The target is a KTSC domain-containing protein from Bacillaceae.

Target sequence: MFQFIESRHGFDMYLASYNGENYVIQYEPSSDTIRQMRPYTESSSTVSRLFQSYISSAQNNPPQ

Starting minibinder: SMTPKEKAEEILRKIAEDAVAFVELMARLNASLGEAIRKVKEPGGEGSPEERLREVESKKSIIKGVKEIYEANFKDLLKELKEVLKKI

Predicted starting complex, target first:
């Protein structure tokens, strides 16, 4: 599950929940890049993949 | 293209905006953490004691993550500002 927190200077912050852990993600839309994710764990690559799928869907179907 | 002075002004504006956003977001997150802590201390609170403690730890983790991301962003902006100021 992913939730938008805020946007500043072309960076978007998201909250992600995965396997009982919460991740804070800094995403740069202009480059389609995850700039930072905290914490960094062995699950971070999975969270990154799920986030990129979520963002791809959200960009094609913007939420109201 | 931007002059060094204009670039410095842009960077200063970004720093000021980020500082306000950081303070506001941290205030909301700390209030949420405080609420979670109070629920651990209240008799007859919702959820198991273990679930309530996990919520507290979850909120502390989010606060740490937000702080670390903002700190990295501030450090990057300050480095950029220092380089631009050398050109004025």
């Amino acid at each position: 599950m992913f939730q938008f927190i805020e946007s500043r200077h072309g960076f978007d912050m998201y909250l992600a929940s995965y396997n009982g852990e919460n991740y804070v993600i800094q995403y740069e839309p202009s480059s389609d890049t995850i700039r930072q994710m905290r914490p960094y764990t062995e699950s971070s690559s999975t969270v990154s993949r799920l986030f990129q799928s979520y963002i791809s869907s959200a960009q094609n179907n913007p939420p109201q | 293209s931007m002059t060094p002075k204009e670039k410095a002004e842009e960077i200063l504006r970004k720093i000021a905006e980020d500082a306000v956003a950081f303070v506001e977001l941290m205030a909301r997150l700390n209030a949420s953490l405080g609420e979670a802590i109070r629920k651990v201390k209240e008799p007859g609170g919702e959820g198991s004691p273990e679930e309530r403690l996990r919520e507290v730890e979850s909120k502390k983790s989010i606060i740490k993550g937000v702080k670390e991301i903002y700190e990295a962003n501030f450090k990057d902006l300050l480095k950029e500002l220092k380089e631009v100021l050398k050109k004025i």

All structures and effects on binding described here are computed predictions that have not been tested by experiment.

## Mutant 1: Y70K

Is Y70K predicted to weaken or strengthen the binder's grip?

Neither, the grip is essentially unchanged. The binder's Tyr70 hydrogen-bonds to target Glu6, whereas lysine forms a salt bridge with it, and both rest against target Met13. One polar link seems to substitute for another. The starting sequence remains the working design, which changes only when a mutant improves on it.

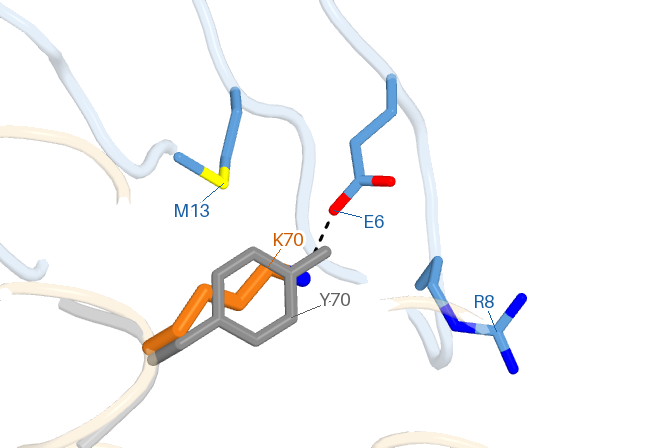
Y70K beside target Glu6, Arg8 and Met13, with the old side chain gray, the new one orange and target residues blue. These views use one predicted model apiece and draw its polar contacts as dashes; the description keeps to bonds found in a majority of the models.

## Mutant 2: K14I

How does K14I affect the computed favorability of binding?

It stays about the same. Lysine and isoleucine both lie against target His9, suggesting that a hydrocarbon surface serves here without the charge.

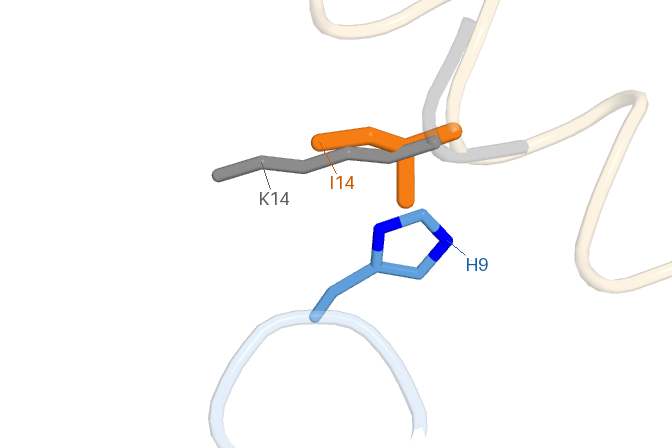
K14I beside target His9.

## Mutant 3: V66D

Assume V66D is introduced. Is binding predicted to drop?

Yes, it is. The binder's Val66 nestles against target Met13 and Val24, which aspartate only grazes. A carboxylate probably suits this greasy patch poorly, and hydrogen bonds to target His9 and Asn22 also disappear.

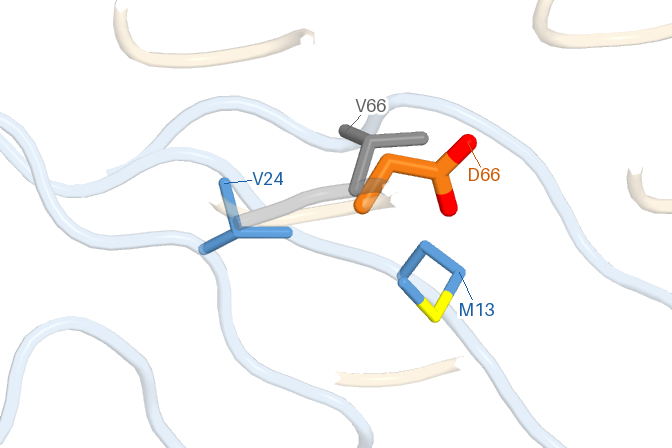
V66D beside target Met13 and Val24.

## Mutant 4: E17A

Is the modeled effect of E17A on affinity enhancing, neutral or detrimental?

Detrimental. The binder's Glu17 leans on target His9 and hydrogen-bonds to it. Alanine's short, nonpolar side chain hardly reaches the histidine and cannot make that bond, which may explain the loss.

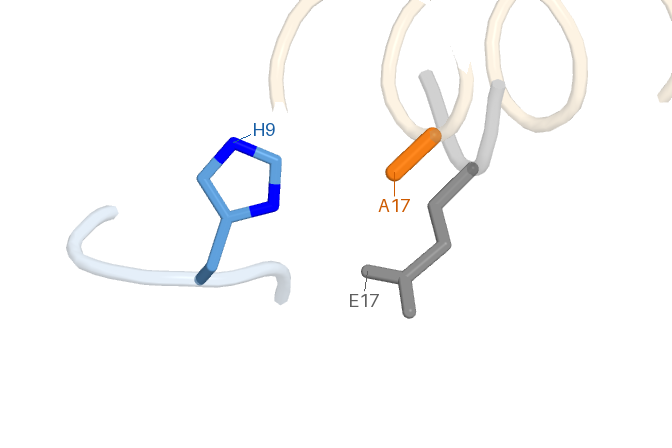
E17A beside target His9.

## Mutant 5: D18N

Does D18N gain or lose predicted affinity compared with the working design?

It loses affinity. The binder's Asp18 hydrogen-bonds to target His9, while asparagine makes no lasting target contact. Binder Glu17 loses its bond to that histidine too. Since size scarcely changes, the negative charge appears to matter.

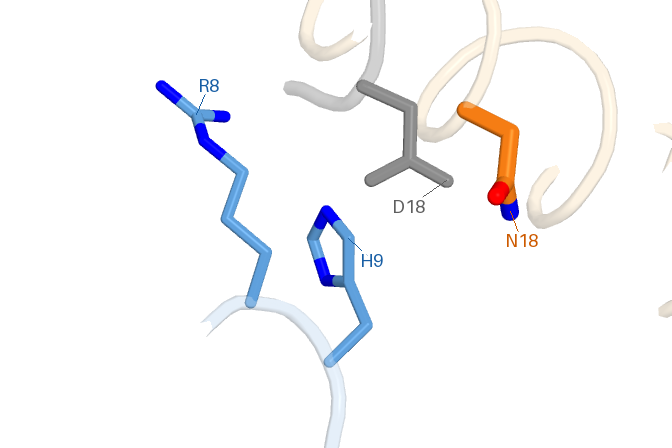
D18N beside target Arg8 and His9.

## Mutant 6: K14H and E68R

Are K14H and E68R together expected to improve or spoil binding?

They tend to spoil it. Histidine at binder position 14 preserves the contact with target His9. Arginine at 68 still touches target Arg38, but trades glutamate's salt bridge for a meeting of like charges. That is the likelier cause, though neither replacement is tested alone.

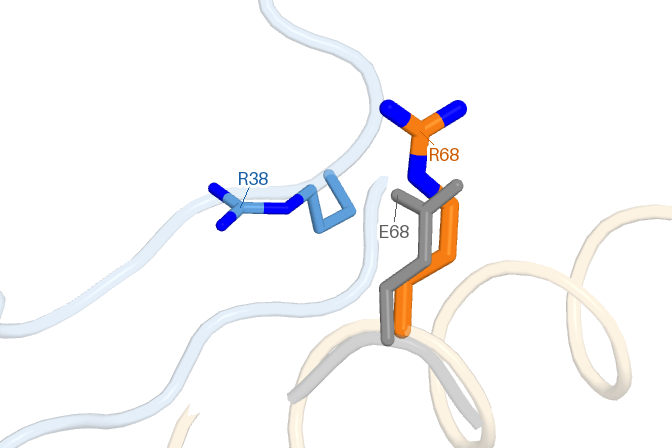
E68R beside target Arg38.

## Mutant 7: A72S and V84A

Do A72S and V84A weaken or strengthen the modeled grip?

They strengthen it. The binder's Ala72 only brushes target Gln36, whereas serine's hydroxyl allows a hydrogen bond. Binder position 84 has no persistent target contact before or after, and binder Glu17 loses its hydrogen bond to target His9. The new bond plausibly helps, but the credit belongs to the pair, and both replacements enter the working design.

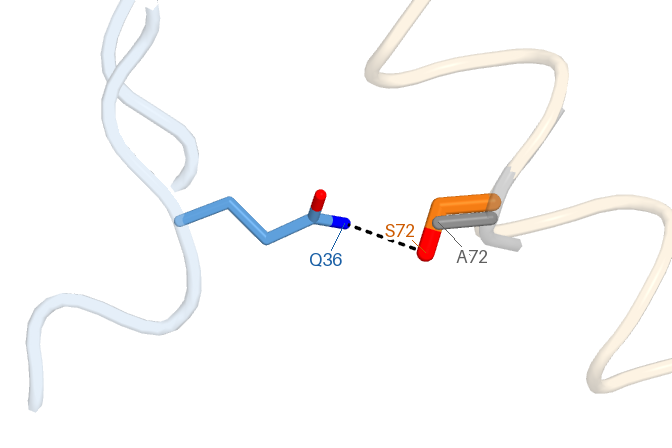
A72S beside target Gln36.

## Mutant 8: A16R and M26Q

How do A16R and M26Q affect the predicted favorability of binding?

It is essentially unaffected. Neither position in the binder's first helix engages the target, with either the old or the new side chain. The pair is not kept.

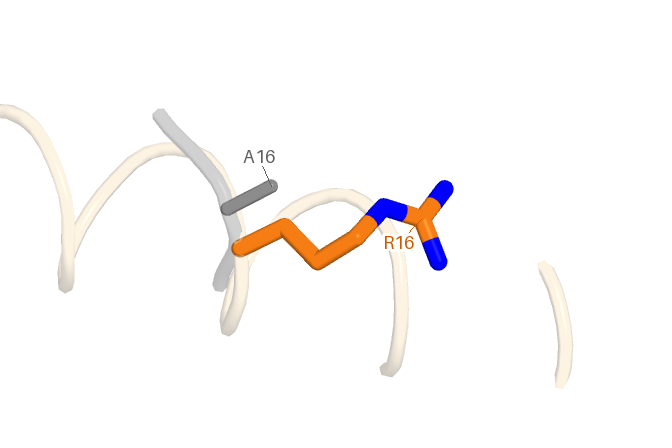
A16R, with no target residue near enough to draw.

## Mutant 9: G65A

Suppose G65A is introduced. Is binding predicted to drop?

No, it is predicted to rise sharply. The binder's Gly65 scarcely meets target Val24 and Arg38, while alanine fits against both. Its methyl group probably fills a small gap, and alanine also generally stabilizes a helix better than glycine.

Elsewhere, binder Asp18 settles against target His9, binder Tyr70 shifts its contact from target Met13 to Arg8, and binder Asn73 loses a hydrogen bond to target Gln36. G65A joins the working design.

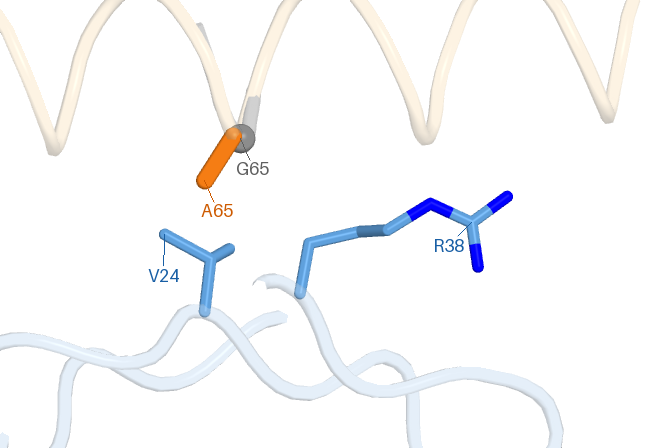
G65A beside target Val24 and Arg38.

## Mutant 10: E17D and K41E

Are E17D and K41E together enhancing, neutral or detrimental to computed affinity?

Detrimental. Aspartate at binder position 17 touches target His9 more fully than glutamate now does, and position 41 remains outside the interface. However, binder Asp18 loses the salt bridge it makes with target Arg8 in the working design. This disturbance may explain the decline, which cannot be assigned to either replacement alone.

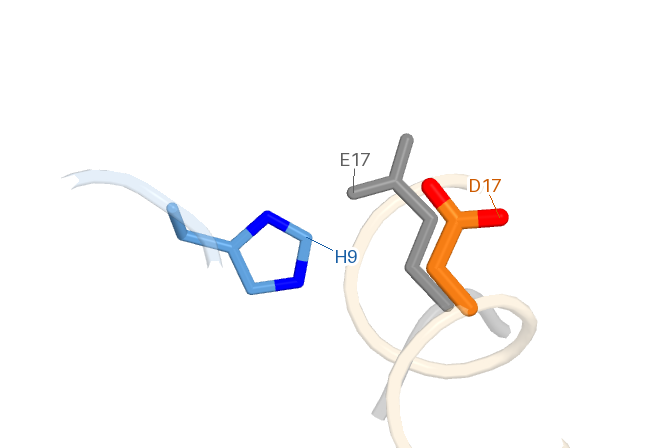
E17D beside target His9.

## Mutant 11: E68P

Does the E68P mutant gain or lose modeled affinity?

It loses a great deal. Proline stays against target Arg38 but cannot make glutamate's salt bridge, and binder Ser72 loses its hydrogen bond to target Gln36. Lacking a backbone amide hydrogen, proline may also distort the binder's second helix.

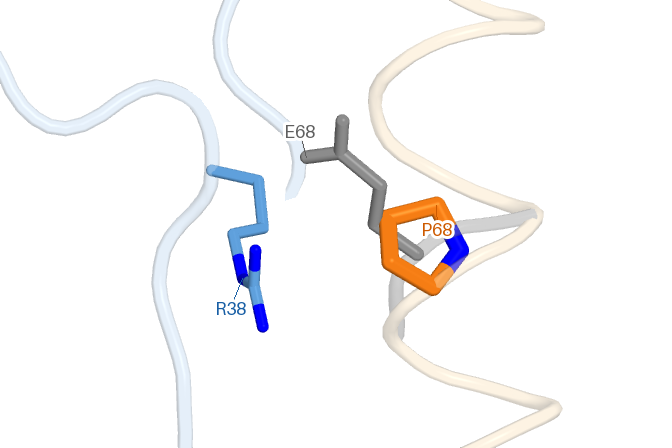
E68P beside target Arg38.

## Mutant 12: Y70L

Is Y70L expected to improve or spoil binding?

It is expected to spoil it badly. The binder's Tyr70 now lies along target Arg8 and hydrogen-bonds to both it and target Glu6. Leucine merely skims the arginine and makes neither bond. Given the earlier tolerance of lysine, reach and a polar tip may matter more than the ring.

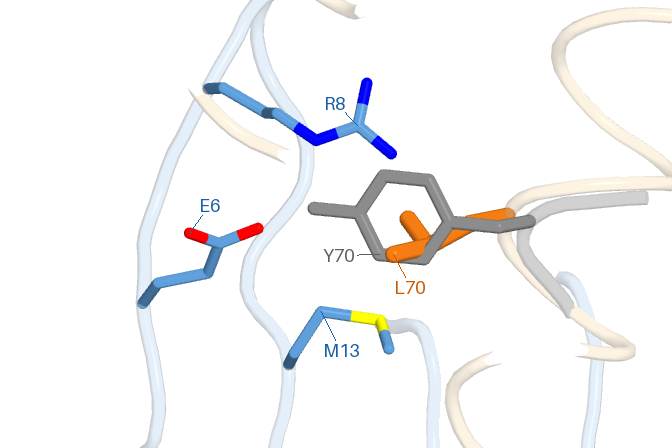
Y70L beside target Glu6, Arg8 and Met13.

## Mutant 13: D18Y

Does D18Y weaken or strengthen the predicted grip?

It weakens it greatly. The binder's Asp18 makes a salt bridge with target Arg8 and a hydrogen bond with target His9. Tyrosine gives up both, resting instead against target His9 and Phe11. Aromatic contact apparently cannot make up for the carboxylate.

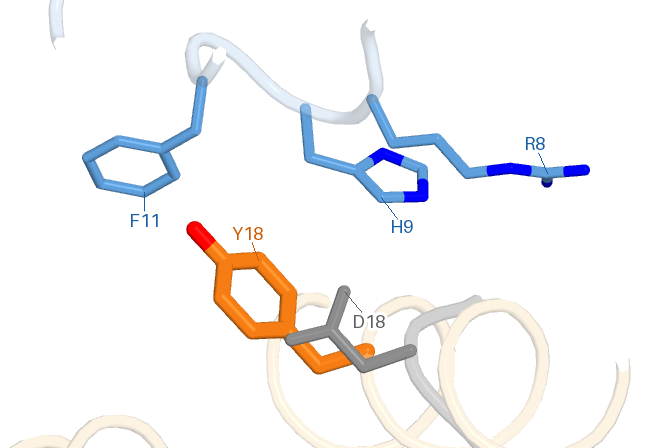
D18Y beside target Arg8, His9 and Phe11.

## Mutant 14: K14Q and A65E

What do K14Q and A65E do to the computed favorability of binding?

It falls steeply. Glutamine at binder position 14 retains little of lysine's contact with target His9. Glutamate at 65 keeps alanine's contacts, reaches target Pro39 and forms a salt bridge with target Arg38, but binder Glu68 loses its own bridge to that arginine. Competition between the acids, or crowding, may contribute, although the two replacements' effects cannot be separated.

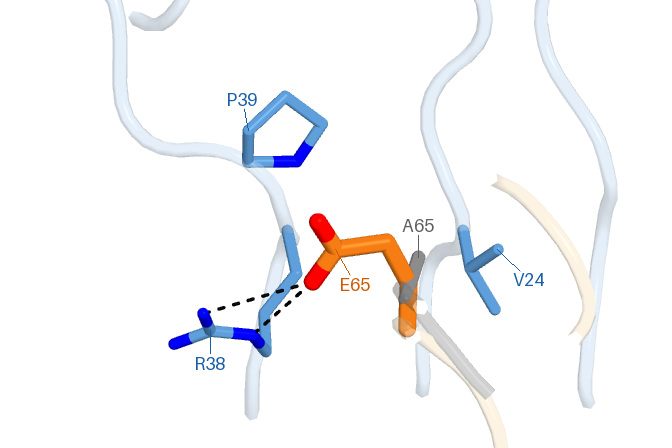
A65E beside target Val24, Arg38 and Pro39.

## Mutant 15: A21G

If A21G is introduced, is binding predicted to drop?

Yes, it is. Alanine and glycine both make only glancing contact with target Glu6 and Arg8, so direct contacts explain little. Glycine may loosen the binder's first helix, consistent with binder Asp18 losing its salt bridge to target Arg8.

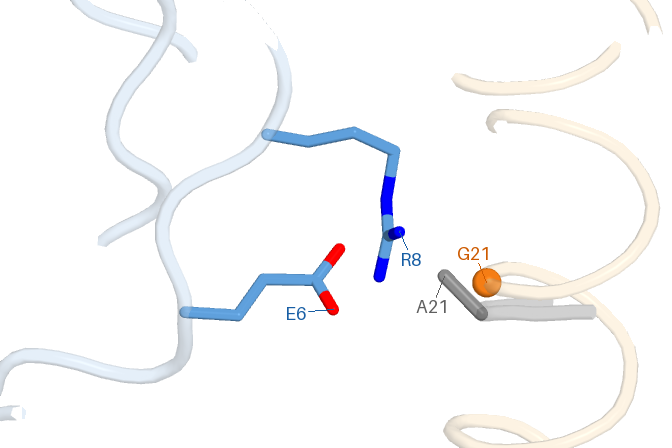
A21G beside target Glu6 and Arg8.

## Mutant 16: D18W and S72G

Is the predicted effect of D18W with S72G on affinity enhancing, neutral or detrimental?

Detrimental. Tryptophan at binder position 18 meets target His9 and Phe11 but forfeits aspartate's salt bridge and hydrogen bond. Glycine at 72 drops serine's bond to target Gln36. Either loss of polar contact could contribute.

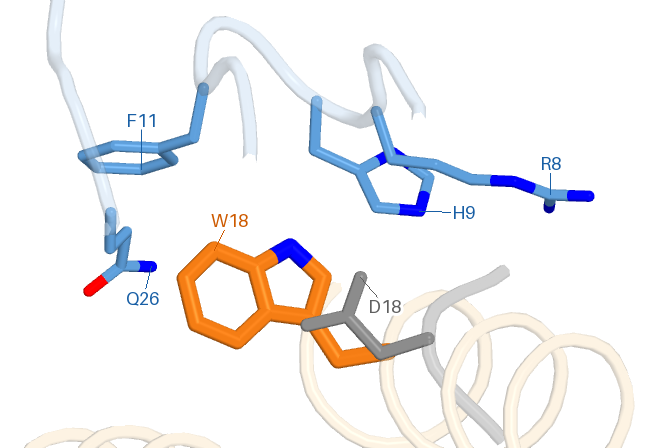
D18W beside target Arg8, His9, Phe11 and Gln26.

## The resulting design

The best design overall is mutant 9, which carries G65A, A72S and V84A and is predicted to bind far better than the start, with a confidently modeled interface.

Final sequence: SMTPKEKAEEILRKIAEDAVAFVELMARLNASLGEAIRKVKEPGGEGSPEERLREVESKKSIIKAVKEIYESNFKDLLKELKEALKKI

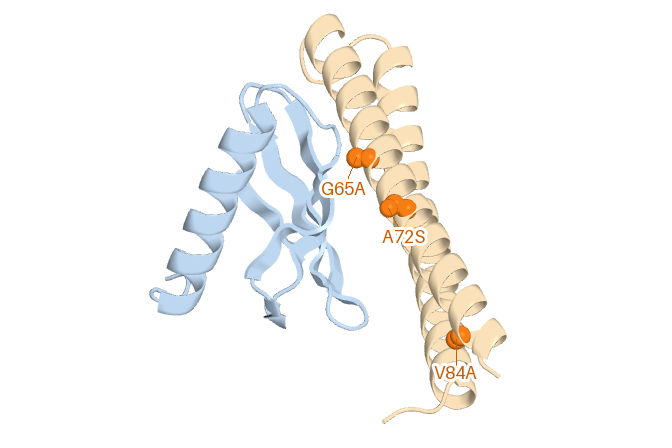
The whole final complex, with the target pale blue, the binder pale orange and side chains that differ from the start as orange spheres.

## What this target wants

The predictions favor a hydrophobic center on the binder's second helix, where Ile62, Ala65, Val66 and Ile69 together cover target Met13, Leu15 and Val24. Alanine in place of glycine at 65 is the clearest single gain.

Around that center, they favor acidic partners for the target's arginines: binder Asp18 for target Arg8 and neighboring His9, and binder Glu68 for target Arg38. Binder position 70 suits a long, polar-tipped side chain that reaches target Glu6. Serine at 72 can bond to target Gln36, though its benefit is seen only alongside V84A.

In the binder, the predictions argue against aspartate at 66, neutral or bulky replacements at 18, leucine at 70, alanine at 17, and helix-weakening choices such as glycine at 21 or proline at 68.